# Refining a nanobody against a Chryseobacterium plasmid stabilization protein

The target is a plasmid stabilization protein from Chryseobacterium, or possibly one domain of it. Its binding site spans helices and a strand, mixing hydrophobic side chains with charged ones. The binder is a 125-residue nanobody.

Target sequence: MRIIFSEIASRSYEDIIEFLSRNWTEKEISLFIDEAEKVAEKLKKGKFNLYQKYSHNVRSALIGKKHVRMFFRKESEDLIKVLLFFDMRQDPQKLLDLLS

Starting nanobody: QVQLVESGGGVVQTGDSLMLSCTVSGHSSSRFSIGWFRQTPRKQREFVAAIVHFSDEEIYGNSVKGRFTVSRDNAKNMVYLRMNSLKPEDTAVYFCAVTPYLSDRLPYPEYYSYWGQGTQVTVSS

Predicted structure:
């Protein structure tokens, strides 16, 4: 199973790390990275169906402090695309716009 | 915390191949994007190649595209740079470095948090 990142997914991941580096400890940054990596490794092993369904072919996982969700879509039998990392405390309309 | 050690440098002839290794300790290599840079007598480090965290996408500088291959072995916490068809212009000190960043920042050394000591590669004509 291959994983790719959308431009929005890469940027949102980096934005969260930048926010954490300004406001939180290195341990909290490491925890966020570690948890995102664990989800990615399970997805590479084909374990897409373990995660909470968002829509027909889109699922999500809680990352780190339980406010950030990683969203991903199954593109084909051998490809998963990571769509977005989103802090769920933000306006839900922003989530809908970014996933549209 | 994170320590990087490059190895595999040396003196070779034009057209030869060489493989550099970077050992990552203190954290798993799979937790970072890994970049290779090189330093010549010029002022700034030149981007050579990177392997992106999560996706394992490979990014290459224009001067090495098609000749160099970056790869990693997460079980061994190692990253490799295979250099084929070497030219005298490839003579430099080669550094590996790590960053949490994923994409359009990878060619830029200011986004890398930890650096190795460098290994010398010299390509004779």
């Amino acid at each position: 199973m291959r994983i790719i990142f959308s431009e929005i997914a890469s940027r949102s991941y980096e934005d969260i790390i930048e926010f954490l580096s300004r406001n939180w400890t290195e341990k909290e940054i490491s925890l966020f990275i570690d948890e995102a990596e664990k989800v990615a490794e399970k997805l590479k092993k084909g374990k897409f169906n373990l995660y909470q369904k968002y829509s027909h072919n889109v699922r999500s996982a809680l990352i780190g402090k339980k406010h950030v969700r990683m969203f991903f879509r199954k593109e084909s039998e051998d490809l998963i695309k990571v769509l977005l990392f989103f802090d769920m405390r933000q306006d839900p309309q922003k989530l809908l716009d970014l996933l549209s | 915390q994170v320590q990087l050690v490059e190895s595999g440098g040396g003196v070779v002839q034009t057209g030869d191949s060489l493989m550099l290794s970077c050992t990552v300790s203190g954290h798993s290599s799979s937790r970072f994007s890994i970049g290779w840079f090189r330093q010549t007598p010029r002022k700034q480090r030149e981007f050579v190649a990177a392997i992106v965290h999560f996706s394992d996408e490979e990014i290459y500088g224009n001067s090495v595209k098609g000749r160099f291959t970056v790869s990693r072995d997460n079980a061994k916490n190692m990253v490799y740079l295979r250099m084929n068809s070497l030219k005298p212009e490839d003579t430099a000190v080669y550094f590996c470095a790590v960053t949490p960043y994923l994409s359009d920042r990878l060619p830029y050394p200011e986004y890398y948090s930890y650096w190795g000591q460098g290994t010398q590669v010299t390509v004779s004509s």

Positions are numbered sequentially along each chain, not by an antibody scheme. Every structure and outcome here comes from computation, not from a bench measurement.

The nanobody's CDR1 loop meets target I33, D34 and E37. CDR2 reaches from target F5 and Y13 to K44, while CDR3 lies along the stretch from target S10 to E18. Each mutant is built from, and compared with, the working design, meaning the best design so far.

## 1. Positions 30 and 54

The first mutant combines S to N at position 30 with F to W at position 54. In CDR1, S30 hydrogen-bonds to target E37. In CDR2, F54 nestles among target F5, Y13, A36, E37 and A40, with a backbone hydrogen bond to K44.

The predicted interaction suffers, and the starting design stays. The mutant cannot be placed reliably on the target. Tryptophan may be too bulky here, but the two effects cannot be separated.

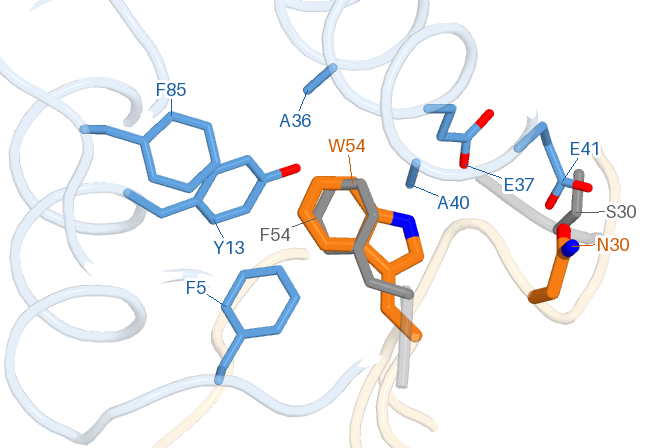
S30N and F54W near target F5, Y13, E37 and A40, with old side chains gray, new ones orange and target residues blue. The close-ups each come from a single predicted structure, whose polar contacts are dashed; a bond that most other predictions lack is treated as absent in the text.

## 2. Positions 54 and 102

Next come F to V at position 54 and L to T at position 102. Both original residues touch target F5 and Y13. CDR3's L102 also contacts target S10 and makes a backbone hydrogen bond to E14.

Once both mutations are in place, the nanobody is predicted to bind more loosely, so neither is kept. No dependable complex emerges. Two smaller side chains might leave the aromatic patch poorly covered, though either mutation could be responsible.

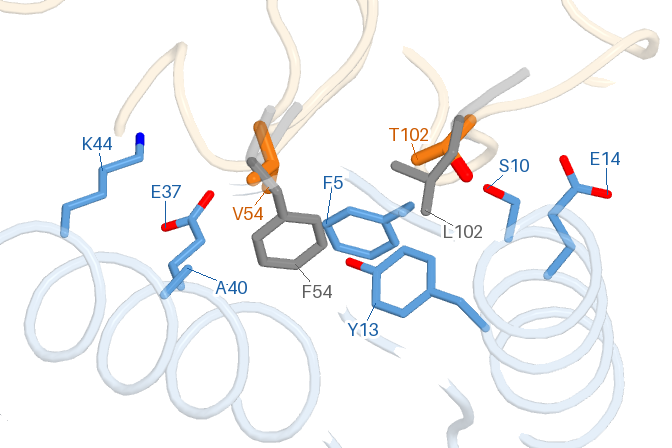
F54V and L102T with target F5, S10, Y13, E14, E37 and A40.

## 3. Position 102

L to F at position 102 puts a ring where leucine rests against target F5, S10 and Y13.

In the model, this mutant engages the target less strongly than the working design and is dropped. Its placement is uncertain. Phenylalanine is also hydrophobic, so size or shape is the likelier problem.

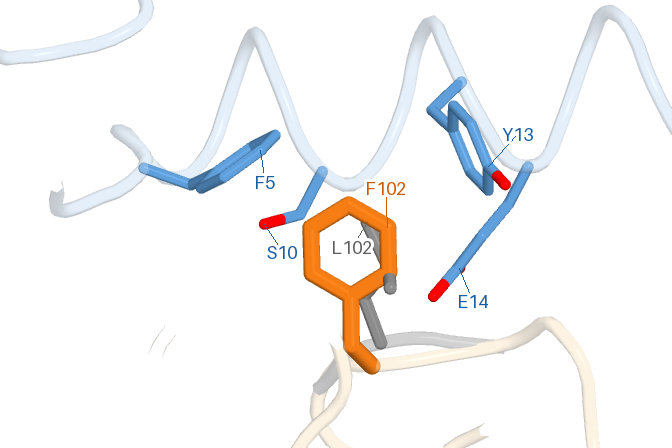
L102F beside target F5, S10, Y13 and E14.

## 4. Position 55

S to R at position 55 lengthens and charges a CDR2 residue that only grazes I3 and I4 of the target's strand.

Predicted binding decreases, and serine stays. No trustworthy binding arrangement is found. A long, charged side chain is plausibly a poor match for this hydrophobic stretch.

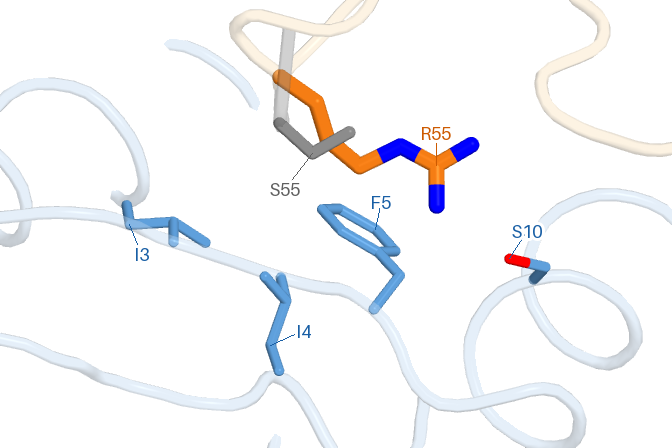
S55R near target I3, I4, F5 and S10.

## 5. Position 102

L to V at position 102 shortens the side chain that meets target F5, S10 and Y13.

With valine, the nanobody is expected to bind about as tightly, and the working design keeps leucine. Valine touches the same residues and retains the backbone hydrogen bond to target E14, suggesting that a somewhat smaller hydrophobic group can do the same job.

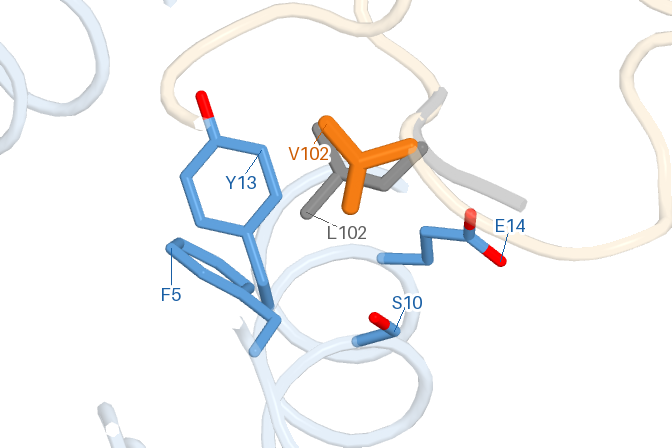
L102V against target F5, S10, Y13 and E14.

## 6. Position 100

P to N at position 100 replaces a CDR3 proline that leans on target I17.

The predicted interaction benefits greatly, and this mutant becomes the working design. Asparagine also leans on I17, so the contacts do not explain the gain. Removing proline frees the backbone and restores an amide hydrogen, which may help the loop settle.

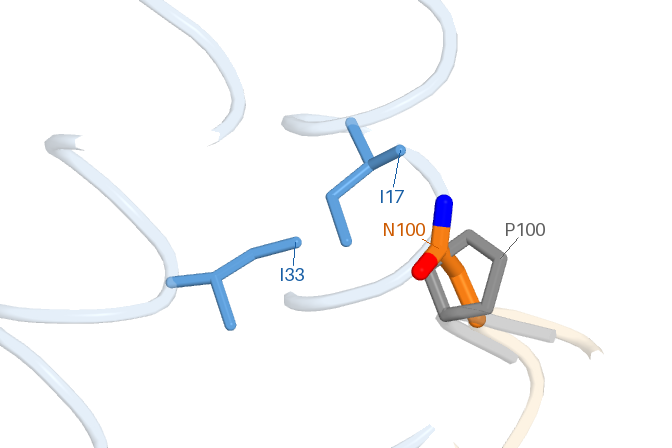
P100N with target I17 and I33.

## 7. Position 105

R to N at position 105 removes a CDR3 charge. In the working design, R105 forms a salt bridge with target E14 but also lies near the similarly charged target R11.

Once asparagine is installed, the nanobody is predicted to bind more loosely, so arginine remains. N105 makes no lasting contact with the target. The salt bridge is probably worth more than any relief from repulsion.

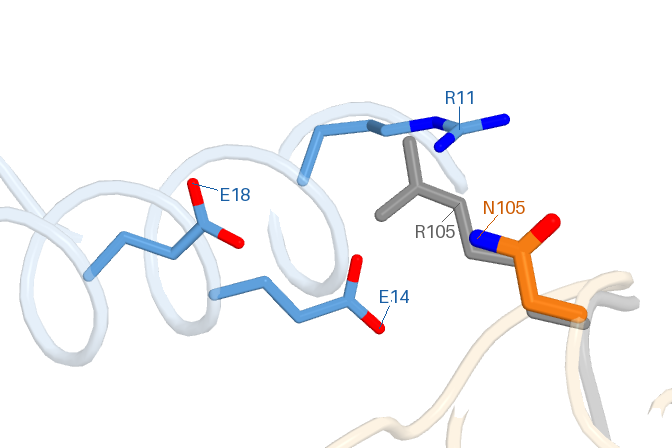
R105N near target R11, E14 and E18.

## 8. Position 101

Y to R at position 101 alters a CDR3 tyrosine that lies against target E14 and hydrogen-bonds to E18.

The modelled mutant engages the target far less strongly and is discarded. R101 still touches E14 but loses the bond to E18. Although arginine looks attractive beside glutamates, it forms no salt bridge here, and tyrosine's ring and hydroxyl seem to fit better.

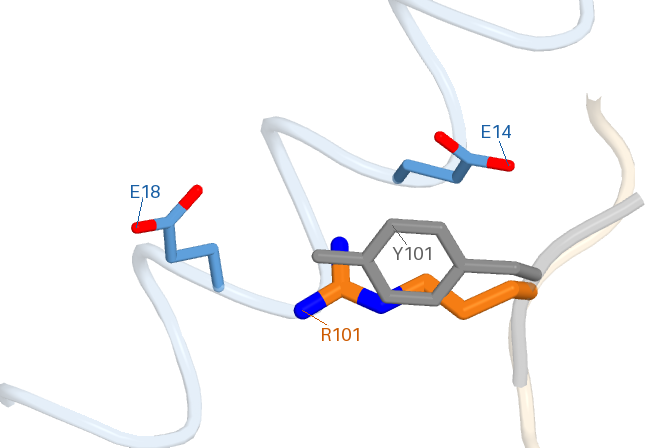
Y101R beside target E14 and E18.

## 9. Positions 30 and 53

This mutant pairs S to R at position 30 with H to L at position 53. In the working design, S30 only brushes target E37, while CDR2's H53 lightly touches target Y13, I33 and E37.

Predicted binding increases, and both mutations carry forward. R30 rests against E37, without a modelled salt bridge, and L53 against Y13. Firmer packing may explain the gain, but neither mutation can be credited alone.

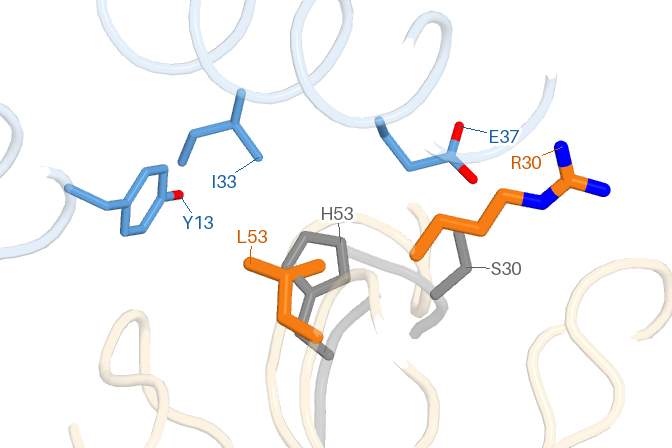
S30R and H53L with target Y13, I33 and E37.

## 10. Position 102

L to D at position 102 introduces a negative charge where leucine contacts target F5, S10 and Y13.

With aspartate, the nanobody is expected to bind much less tightly, and leucine stays. The complex cannot be modelled with confidence. Burying a carboxylate against aromatic rings, close to the acidic target E14, is probably costly.

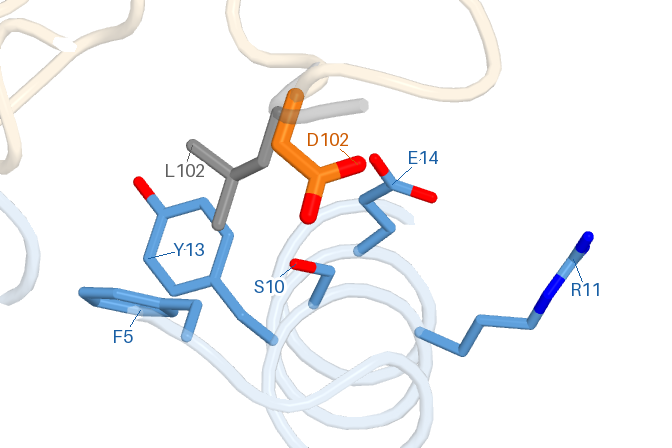
L102D laid onto the earlier design's pose, among target F5, S10, R11, Y13 and E14.

## 11. Position 102

L to A at position 102 trims to a methyl group the side chain covering target F5, S10 and Y13.

The predicted interaction suffers badly, so the mutation is rejected. A102 makes a backbone hydrogen bond to target S10, but the packing and the backbone bond to E14 disappear. Alanine appears too small to fill a space that valine can occupy.

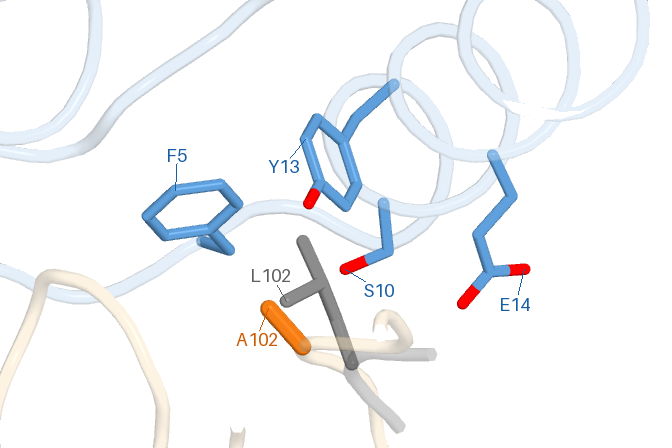
L102A with target F5, S10, Y13 and E14.

## 12. Position 31

R to P at position 31 changes CDR1. Here R31 forms a salt bridge with target E26, hydrogen-bonds to the target's S30 and lies against target I33.

Once proline is introduced, predicted binding is much looser, and R31 is retained. The mutant has no well-defined position on the target. Proline cannot reproduce arginine's reach or charge, and it may also distort the loop.

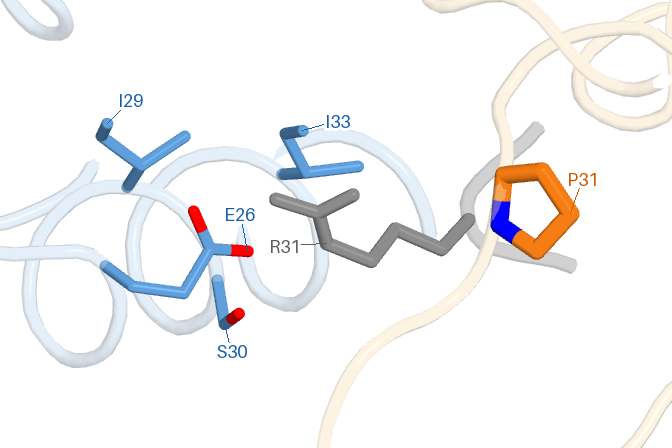
R31P laid onto the earlier design's pose, near target E26, I29, S30 and I33.

## 13. Position 55

S to T at position 55 adds a methyl group to a serine that now sits against target I3.

In the model, this mutant engages the target more strongly and becomes the working design. T55 contacts target I3, I4 and F5, so a little extra hydrophobic surface seems to suit the strand.

Changes elsewhere may contribute. Binder Y101 gains packing against target E18, binder D104 loses a salt bridge to target R11, and binder R105 is no longer close to that arginine.

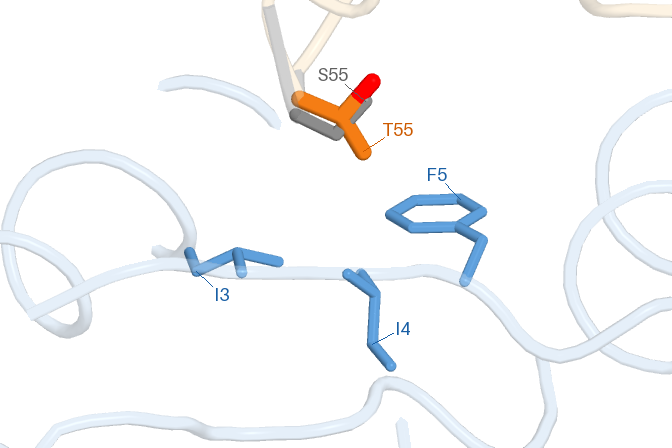
S55T along target I3, I4 and F5.

## 14. Position 103

S to D at position 103 charges a CDR3 residue that makes only glancing contact with target S10 and E14.

Predicted binding falls sharply, and serine stays. D103 still skims S10 but no longer touches E14. Repulsion from that glutamate is a likely cause, showing how a lightly contacting position can still be sensitive to charge.

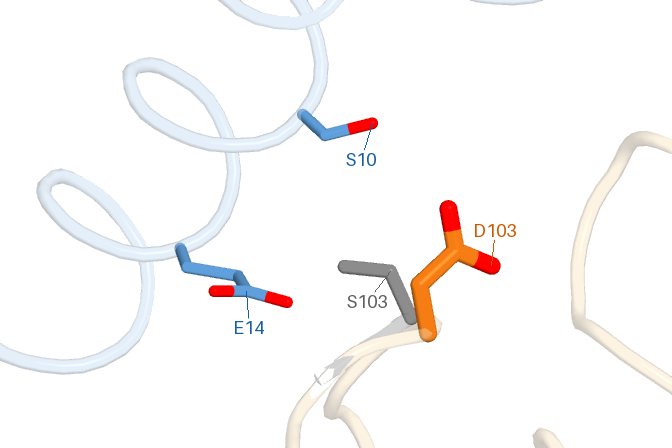
S103D near target S10 and E14.

## 15. Position 53

L to R at position 53 replaces a leucine that, in the current working design, only lightly touches target Y13, I33 and E37.

With arginine, the nanobody is expected to bind far less tightly, so L53 remains. Yet R53 forms a salt bridge with E37, hydrogen-bonds to Y13 and the backbone of I33, and presses against I33. Meanwhile, binder Y101 loses its packing against target E18.

These contacts do not readily explain so large a drop. Burying the charge or nudging CDR3 may cost more than the new bonds return.

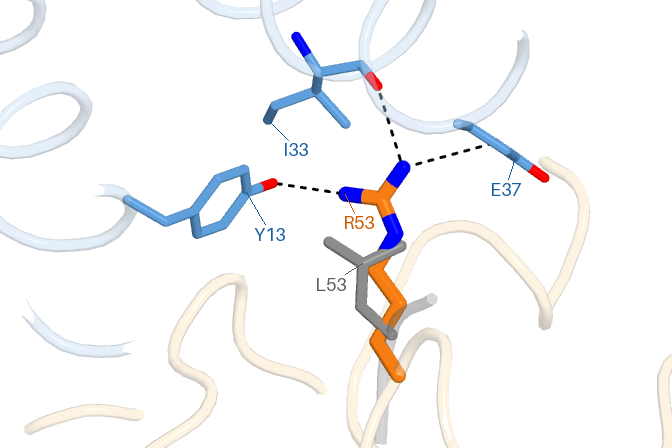
L53R among target Y13, I33 and E37.

## 16. Position 102

L to W at position 102 brings the largest aromatic side chain to leucine's place against target F5, S10 and Y13.

The predicted interaction suffers severely, and the working design is unchanged. No reliable bound structure results. Together with the phenylalanine result, this suggests that the space is too tight for a ring.

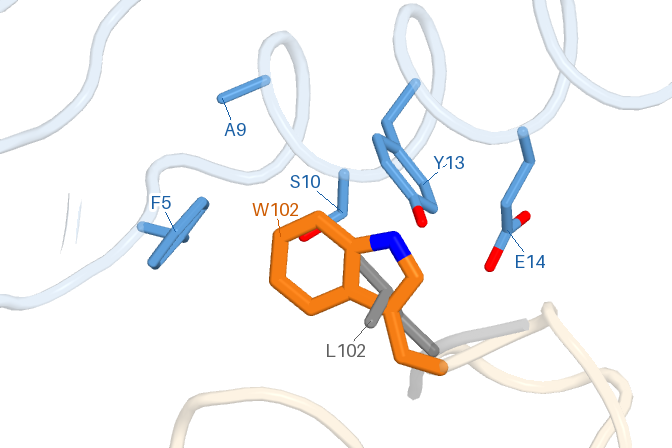
L102W with target F5, A9, S10, Y13 and E14.

## 17. Position 102

L to V at position 102 returns, now alongside R30, L53, T55 and N100. Leucine still contacts target F5, S10 and Y13, with its backbone bond to E14.

Once valine is in place, the nanobody is predicted to bind more tightly, and the mutation is kept. V102 preserves those contacts and also nestles against E14, while binder L53 gains packing against target I33. The smaller side chain may let the loops sit closer. Since this mutation was neutral earlier, its value appears to depend on the surrounding sequence.

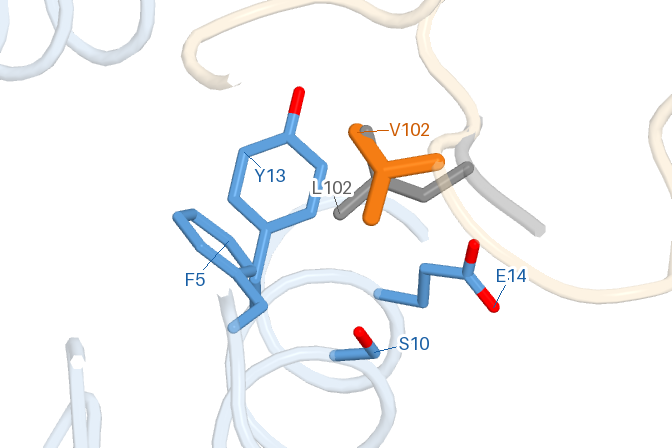
L102V beside target F5, S10, Y13 and E14.

## What this target wants from a binder

The best design is mutant 17, which carries R30, L53, T55, N100 and V102. Its interface is modelled with confidence, and its predicted binding is far stronger than that of the starting nanobody.

Final nanobody: QVQLVESGGGVVQTGDSLMLSCTVSGHSSRRFSIGWFRQTPRKQREFVAAIVLFTDEEIYGNSVKGRFTVSRDNAKNMVYLRMNSLKPEDTAVYFCAVTNYVSDRLPYPEYYSYWGQGTQVTVSS

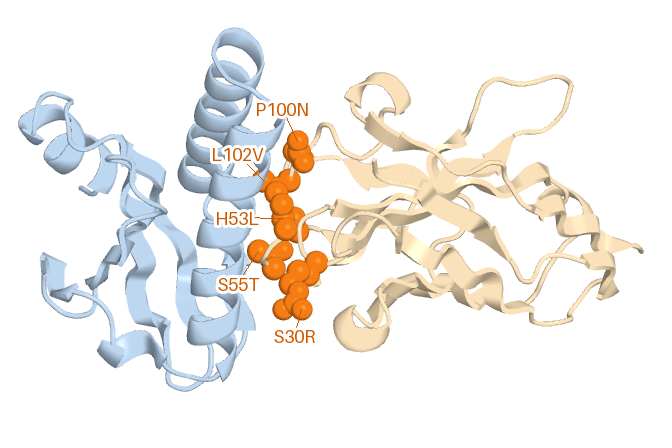
The whole final complex, with the target pale blue, the binder pale orange and side chains that differ from the start as orange spheres.

The predictions favor closely fitted hydrophobic contact around target F5 and Y13. Binder position 102 prefers valine or leucine, and threonine at 55 suits the neighboring strand. F54 spans this patch and target A36, E37 and A40, although it is never mutated alone. Nearby, binder D56, which is never varied, pairs with target K44.

At target E14 and E18, the models favor keeping the nanobody's Y101 for packing and hydrogen bonding, a neutral S103, and R105 for salt bridges. They strongly prefer asparagine to proline at position 100, which finally touches target I33 and makes a backbone hydrogen bond with Y13. Around target I33 and E37, they favor retaining binder R31 and adding R30 and L53, a pair supported together.

The predictions argue against rings or alanine at 102, aspartate at 102 or 103, proline at 31, and arginine at 53, 55 or 101. Even on this acidic surface, they favor a positive charge only where it fits.